Shaping an antibody against a Deinococcus glutaredoxin family protein

A loop tryptophan, next to a cysteine and a proline, marked the site on this target, a glutaredoxin family protein from Deinococcus. The binder was an antibody Fv with a heavy chain (HC) and a light chain (LC). However plausible, the structures and binding effects described here were computed, not measured.

Target sequence: MTQQPIRMYSTSWCPDCRAAKMALDKKGIAYQEINIEEQPDAAEYVMSVNGGRRSVPTLQYGDTAASLSGFSIVKLNDFLGKAGLA

Starting antibody: VH: EVQLLESGGGLVQPGGSLRLSCAASGFTSSRYVTSWVRQAPGKGLEWVSSIFSIDGTTYYADSVKGRFTISRDNSKNTLYLQMNSLRAEDTAVYYCARDPYEGGGAQIPFAVWGQGTTVTVSS VL: QAVLTQPASLSASPGASASLTCTLRSGINVGRREIYWYQQKPGSPPQYLLRYYSDLEKQQGSGVPSRFSGSKDASANAGILLISGLQSEDEADYYCMIRHGRGRVFGGGTKLTVL

Computed backbone of the complex, before any changes:
Amino acid sequence: MTQQPIRMYSTSWCPDCRAAKMALDKKGIAYQEINIEEQPDAAEYVMSVNGGRRSVPTLQYGDTAASLSGFSIVKLNDFLGKAGLA
Amino acid sequence: EVQLLESGGGLVQPGGSLRLSCAASGFTSSRYVTSWVRQAPGKGLEWVSSIFSIDGTTYYADSVKGRFTISRDNSKNTLYLQMNSLRAEDTAVYYCARDPYEGGGAQIPFAVWGQGTTVTVSS
Amino acid sequence: QAVLTQPASLSASPGASASLTCTLRSGINVGRREIYWYQQKPGSPPQYLLRYYSDLEKQQGSGVPSRFSGSKDASANAGILLISGLQSEDEADYYCMIRHGRGRVFGGGTKLTVL
Repeated sequence: MTQQPIRMYSTSWCPDCRAAKMALDKKGIAYQEINIEEQPDAAEYVMSVNGGRRSVPTLQYGDTAASLSGFSIVKLNDFLGKAGLA
Repeated sequence: EVQLLESGGGLVQPGGSLRLSCAASGFTSSRYVTSWVRQAPGKGLEWVSSIFSIDGTTYYADSVKGRFTISRDNSKNTLYLQMNSLRAEDTAVYYCARDPYEGGGAQIPFAVWGQGTTVTVSS
Repeated sequence: QAVLTQPASLSASPGASASLTCTLRSGINVGRREIYWYQQKPGSPPQYLLRYYSDLEKQQGSGVPSRFSGSKDASANAGILLISGLQSEDEADYYCMIRHGRGRVFGGGTKLTVL
């Protein structure tokens, strides 16, 4: 089966989220954006992978998840490597 | 010490224009949100507009969208609100307010406030 | 229909507690929202008091006494500001605020009188 796109957990008031989206767009990498203030259980998931904090943006692909709060391309590339993506 | 100082308020007729300024000092972060919040006489607080320092993104309340423009002068550490097509209901004290932004996680909207500048729209 | 609803006024005695409510519109779940609280005294700009998401994710504003605290009432879909040990200087207008889409929305405010 084709794997799901990267999930990006975000809020509307998050410049790091916009930076992460821009970087993924430049790389041509698809993602699904999930607003943690709107979608049921989204904030709970983000907290479960971030030591109890609602840290955004948080990326998920399969079993790999990481906060990219304080965004840098280095953090994005590290996530992509750990997730087995280009 | 962190300070915000608004200016540019005054009396203006309906349909007129006015430009508000907010001078900021004492801030060390380059990553913040600066906002205008207004309060009509005897009424509550109403958020008007915000601009993000890092990427210039702007958000507006529906009540002012298309009439007001928030902007920033990069060289002067000054926030502006250009108000066009003014109406009587725009009469208010206009506050400048700022979020300290320290990276991801929780933000503190309107952690710092100026003293306000008064706009009166009257014939 | 207002996004946030606050009672217009509330009175309480010195030394007592006041519980100020901020009710969210149907369709907006208080459990998923950070609730921000501000105090405004006559002739002054508002001041940030605190924010509350949960007991594990909350923050007190600098210099705000610990007798101010936030909570939520899930059954009423409301944020709550509790002020214990009321003092005369607590007499003020109190506003709640949430992020709502690409906006920030205040409640109508509650005038607290300490008698």

Numbering runs sequentially along each chain, and residues not assigned to HC or LC belong to the target. Initially, W13 lay among HC W47, S50, F52 and Y59 and LC R99 and R104. Salt bridges joined HC R31 to D16, HC D55 to R18, LC R99 to E37, and LC E34 and E57 to R54. Each step mutated the parent sequence, the best design up to that point.

1. The HC mutations D to E at position 55, Y to G at 59, Y to H at 101 and G to N at 104 made predicted binding far weaker. No reliable pose emerged. HC Y59 had rested against W13 and hydrogen-bonded to R18 and the S12 backbone, so losing its side chain was a plausible cause.

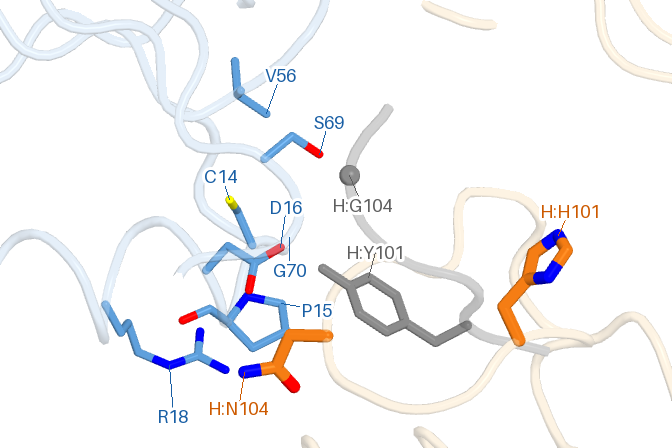
HC G to N at 104 and Y to H at 101 are overlaid on the earlier pose near D16, V56 and S69, with old side chains gray, new ones orange and target residues blue. Throughout, dashed lines are the polar contacts of just the one model drawn; only those that persist from model to model count as bonds in the text.

2. With HC Y to K at position 101 and LC R to E at 99, predicted affinity was essentially unchanged, and the parent sequence stayed. The lysine gave up a marginal contact with D16. The glutamate still touched W13 and removed a like-charge pairing with R54, but faced E37 with repulsion instead of a salt bridge, perhaps an even trade.

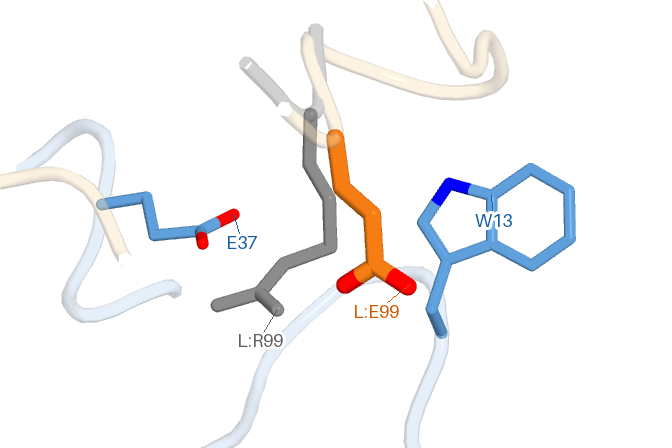
LC R to E at 99 is shown with W13 and E37.

3. Predicted affinity was much lower after LC R to K at position 99 and R to Y at 104. Both arginines had lain against W13. The variant could not be placed reliably, so either mutation might have disturbed that packing.

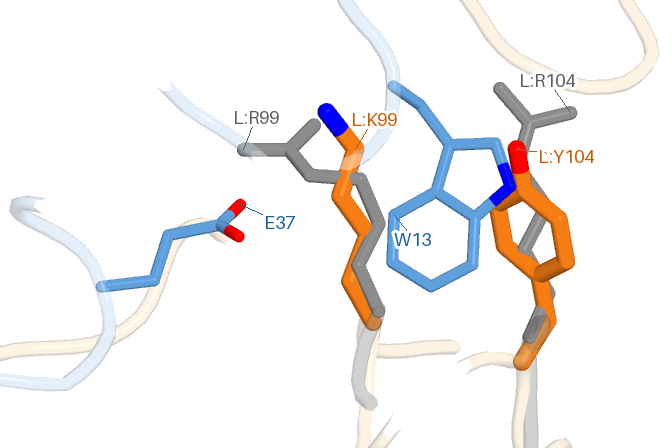
LC R to K at 99 and R to Y at 104 appear with W13 and E37.

4. Pairing HC F to L at position 52 with LC R to Y at 102 gave far weaker predicted binding. The pose became uncertain. HC F52 had covered W13 and P15, whereas LC R102 only grazed the target, making the lost aromatic ring the likelier cause.

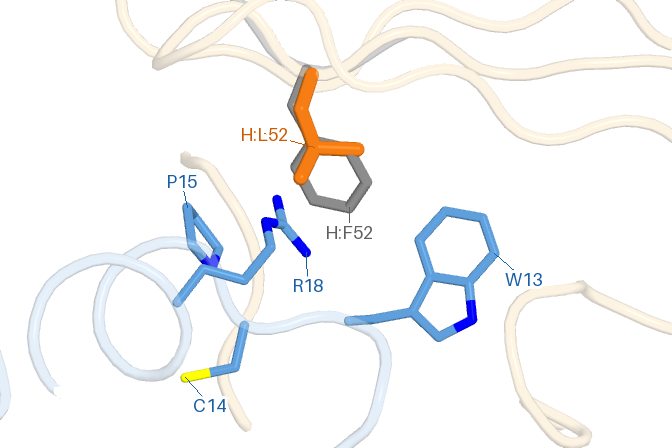
HC F to L at 52 is overlaid on the earlier pose beside W13 and P15.

5. HC F to Q at position 52 and Y to F at 101, with LC R to H at 102 and R to W at 104, left predicted affinity much lower. Again there was no dependable pose. Polar glutamine probably replaced the ring against W13 and P15 poorly, although the other mutations may have contributed.

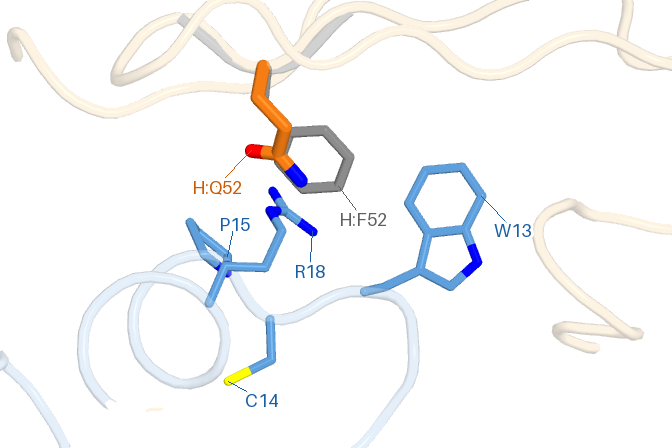
HC F to Q at 52 is overlaid on the earlier pose beside W13 and P15.

6. After HC D to E at position 55, T to Y at 57 and G to V at 105, plus LC E to V at 34, predicted binding was far weaker. The complex could not be modelled with confidence. Larger side chains may have upset the polar contacts of HC D55 and T57 with R18, and valine could not reproduce the LC E34 salt bridge to R54.

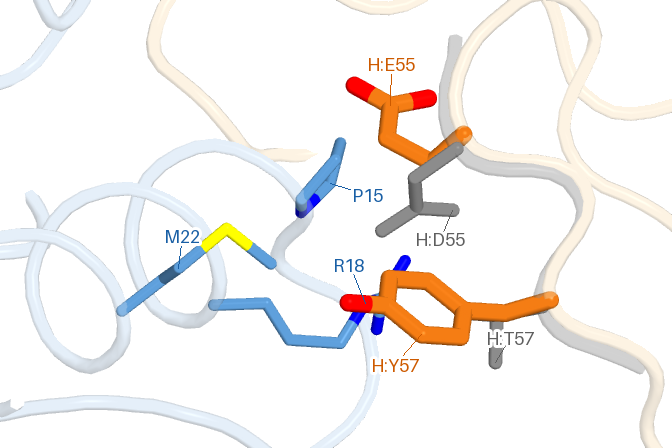
HC D to E at 55 and T to Y at 57 are overlaid on the earlier pose near R18 and M22.

7. HC A to Q at position 106 and LC R to K at 102 gave higher predicted affinity, and both entered the parent sequence. The glutamine just reached R54, where alanine had made no steady contact, and the lysine brushed S12 and W13 as arginine had. Such faint contacts did not explain the gain.

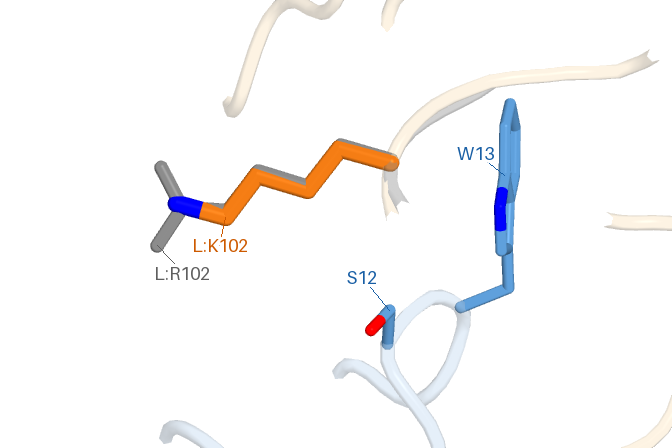
LC R to K at 102 is shown with S12 and W13.

8. When HC I to V at position 54 accompanied LC R to E at 99, predicted binding was stronger, and both were kept. The valine rested on A19, whereas isoleucine had met P15. LC E99 stayed against W13 despite nearby E37, while HC V33 gained contact with W13 and HC R31 with P15. Given step 2, the valine may have mattered, but it was not tested alone.

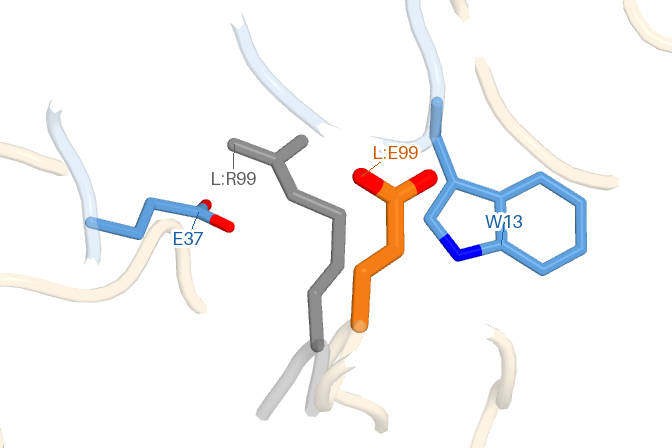
LC R to E at 99 appears beside W13 and E37.

9. The LC mutations G to M at position 101 and R to I at 104 lowered predicted affinity sharply. Isoleucine preserved contact with W13, but methionine lost the glycine's backbone hydrogen bond to it. This turn of the loop may have needed glycine's small size or flexibility.

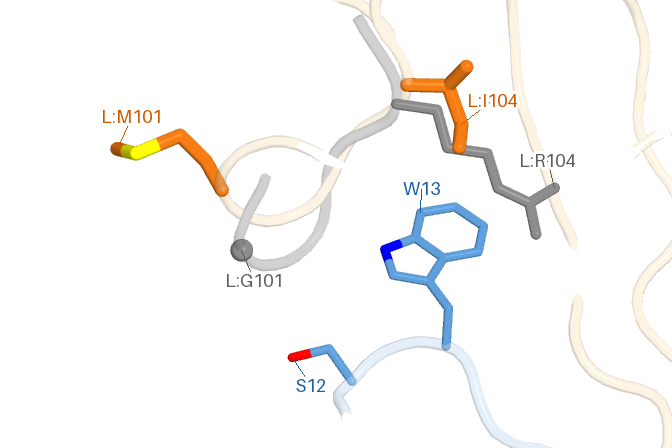
LC G to M at 101 and R to I at 104 are shown with S12 and W13.

10. Combining HC R to I at position 31 with LC R to L at 104 weakened predicted binding. Isoleucine exchanged the D16 salt bridge and a hydrogen bond to the F71 backbone for packing across P15, D16, A19 and F71. Leucine still met W13, but HC W47 and Y59 no longer did, suggesting a looser enclosure.

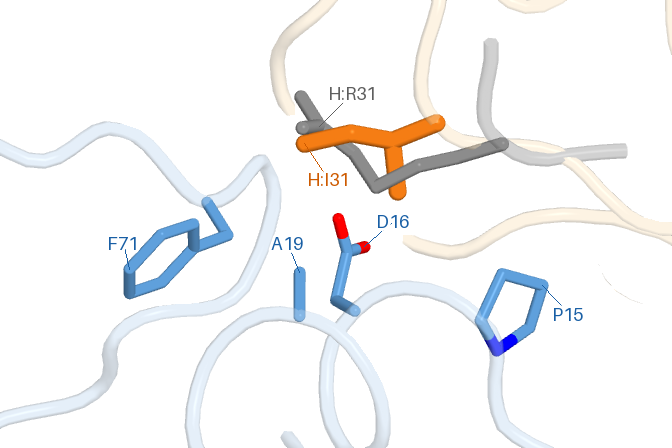
HC R to I at 31 is shown with P15, D16, A19 and F71.

11. With HC V to W at position 54 and D to H at 55, predicted affinity was far lower. Tryptophan only skimmed A19, where valine had fitted closely. Histidine reached A19, M22 and the P15 backbone but forfeited the R18 salt bridge. Both excess bulk and lost charge were plausible causes.

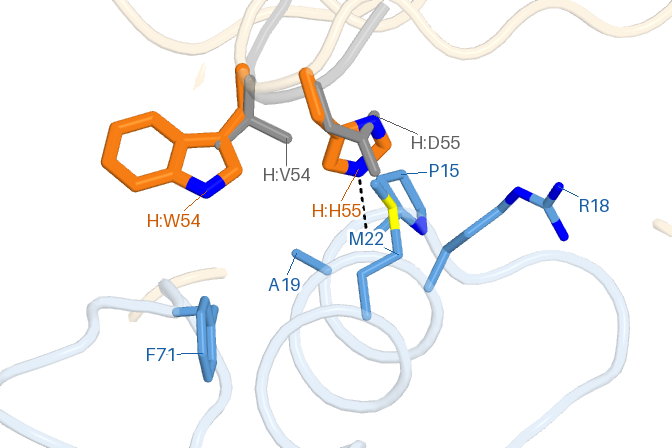
HC V to W at 54 and D to H at 55 appear near R18, A19 and M22, with the old binder overlaid on the new pose.

12. HC R to I at position 31, together with LC N to S at 29, E to Q at 34 and G to S at 103, strengthened predicted binding and gave a new parent sequence. HC I31 lay on nonpolar P15, A19 and F71, perhaps compensating for the lost D16 salt bridge. LC S29 made no steady contact, LC Q34 gave up the R54 salt bridge, and LC S103 kept a backbone hydrogen bond to W13. Unlike in step 10, HC W47 and Y59 stayed on W13, which may explain the difference.

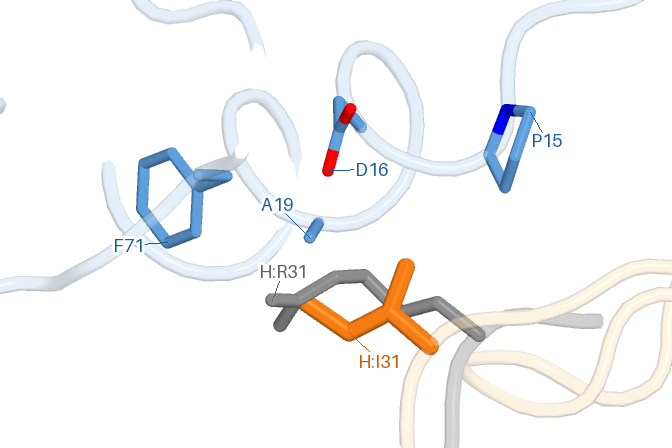
HC R to I at 31 appears among P15, D16, A19 and F71.

13. After HC S to L at position 50 and LC E to Y at 57, predicted binding was much weaker. Leucine still touched W13 but may have crowded it, since HC V33 and LC S103 lost their contacts there. Tyrosine retained the hydrogen bond to the R54 backbone but not the salt bridge to R53.

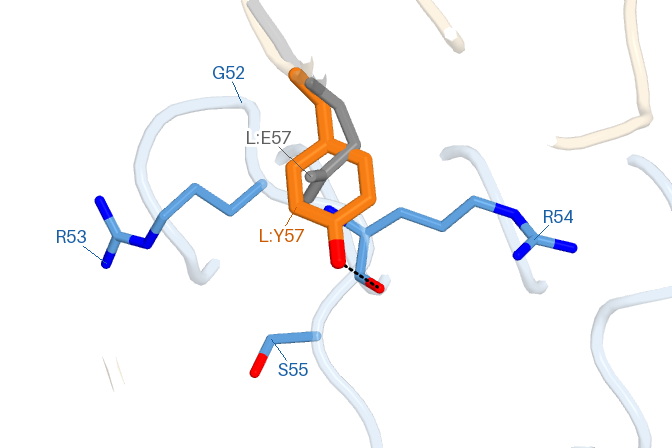
LC E to Y at 57 is shown with R53 and R54.

14. HC T to I at position 57, Q to K at 106 and Q to S at 107, with LC S to G at 103, gave lower predicted affinity. Isoleucine still lay against R18 but lacked the hydroxyl that had hydrogen-bonded to it. Packing on P15 also thinned, while LC G103 kept the backbone bond to W13. Either loss could have contributed.

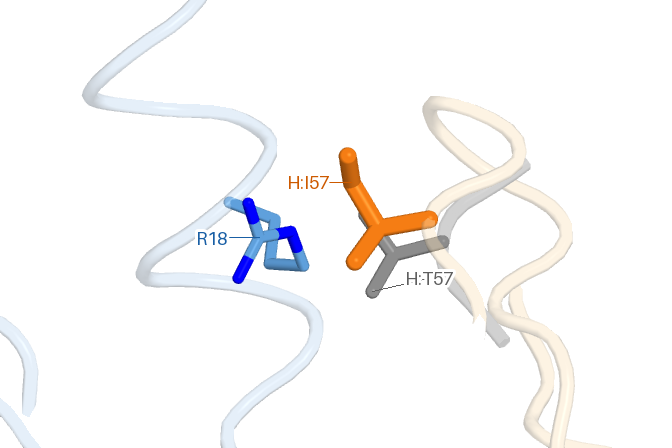
HC T to I at 57 is shown with R18.

15. Mutating HC Q to S at position 107 and LC E to D at 57 left predicted binding about the same, and neither was kept. Serine maintained contact with P15. Aspartate held the R54 backbone without bridging to R53, suggesting that this salt bridge was dispensable.

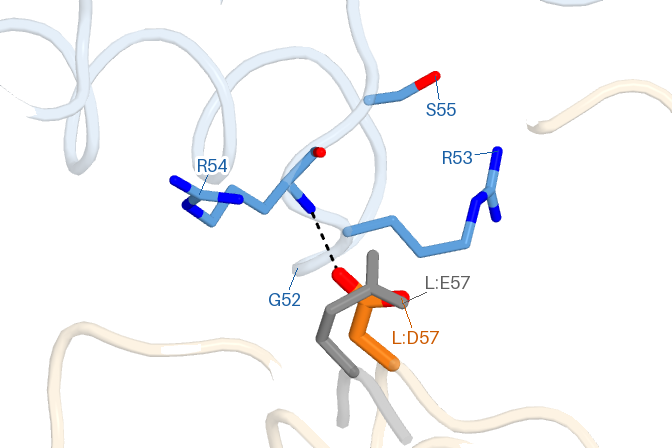
LC E to D at 57 appears beside R53 and R54.

16. HC V to I at position 54 and Q to E at 106, plus LC E to R at 99 and S to H at 103, made predicted affinity far lower. Salt bridges formed from HC E106 to R54 and from LC R99 to E37. However, HC I54 lost the valine's contacts with R18 and M22, and LC H103 lost the backbone bond to W13. Close fit apparently outweighed added charge pairing.

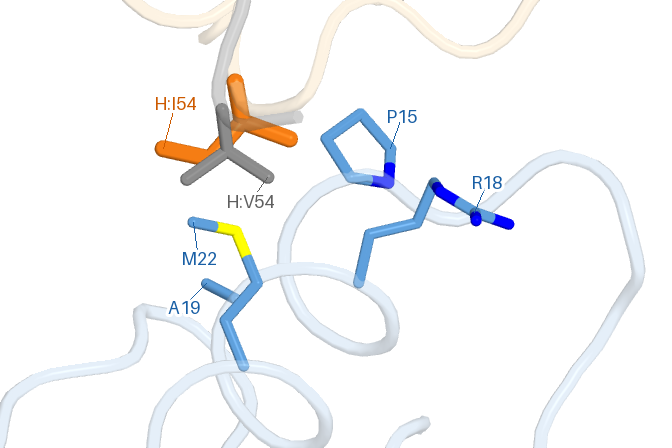
HC V to I at 54 is shown with P15, R18, A19 and M22.

17. With LC E to D at position 57 and R to L at 104, predicted affinity held roughly level, and the parent sequence stayed. Aspartate again kept the bond to the R54 backbone, and leucine took over the arginine's packing against W13, so a positive charge there seemed unnecessary in this setting.

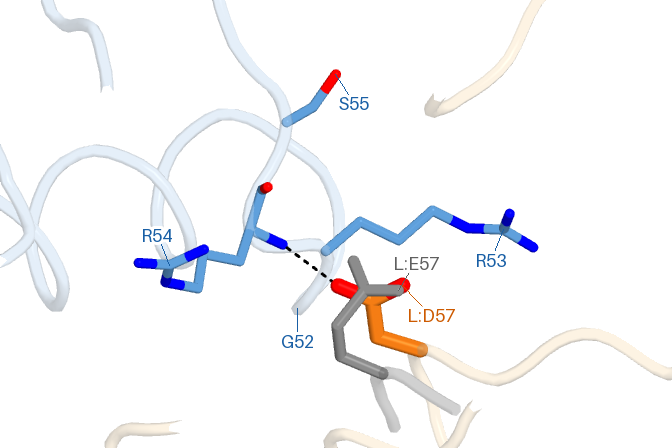
LC E to D at 57 is shown with G52, R53, R54 and S55.

The best design came from step 12, and its predicted binding was far stronger than that of the starting antibody. It carried HC I31, V54 and Q106 and LC S29, Q34, E99, K102 and S103.

Final antibody: VH: EVQLLESGGGLVQPGGSLRLSCAASGFTSSIYVTSWVRQAPGKGLEWVSSIFSVDGTTYYADSVKGRFTISRDNSKNTLYLQMNSLRAEDTAVYYCARDPYEGGGQQIPFAVWGQGTTVTVSS VL: QAVLTQPASLSASPGASASLTCTLRSGISVGRRQIYWYQQKPGSPPQYLLRYYSDLEKQQGSGVPSRFSGSKDASANAGILLISGLQSEDEADYYCMIEHGKSRVFGGGTKLTVL

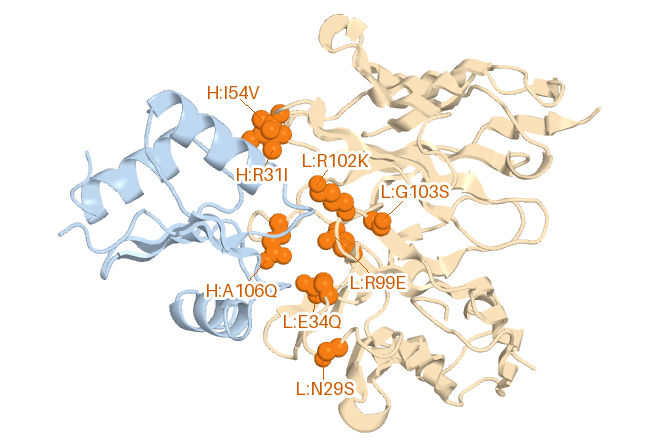
The whole final complex shows the target in pale blue and the binder in pale orange, with side chains that differ from the start as orange spheres.

The predictions favored a snug enclosure for W13: aromatic HC W47, F52 and Y59, small HC S50, and small residues at LC 101 and 103 offering backbone hydrogen bonds. Alongside it, they favored compact nonpolar side chains at HC 31 and 54 for P15, A19, M22 and F71, an aspartate at HC 55 and a hydroxyl at HC 57 for R18, and either acidic residue at LC 57 by R53 and R54. Because mutations came in groups, these preferences remained inferences. The changes to avoid, by prediction, were removing the aromatic rings around W13, putting bulk in the small positions, giving up polar contacts to R18, and trading close packing for salt bridges.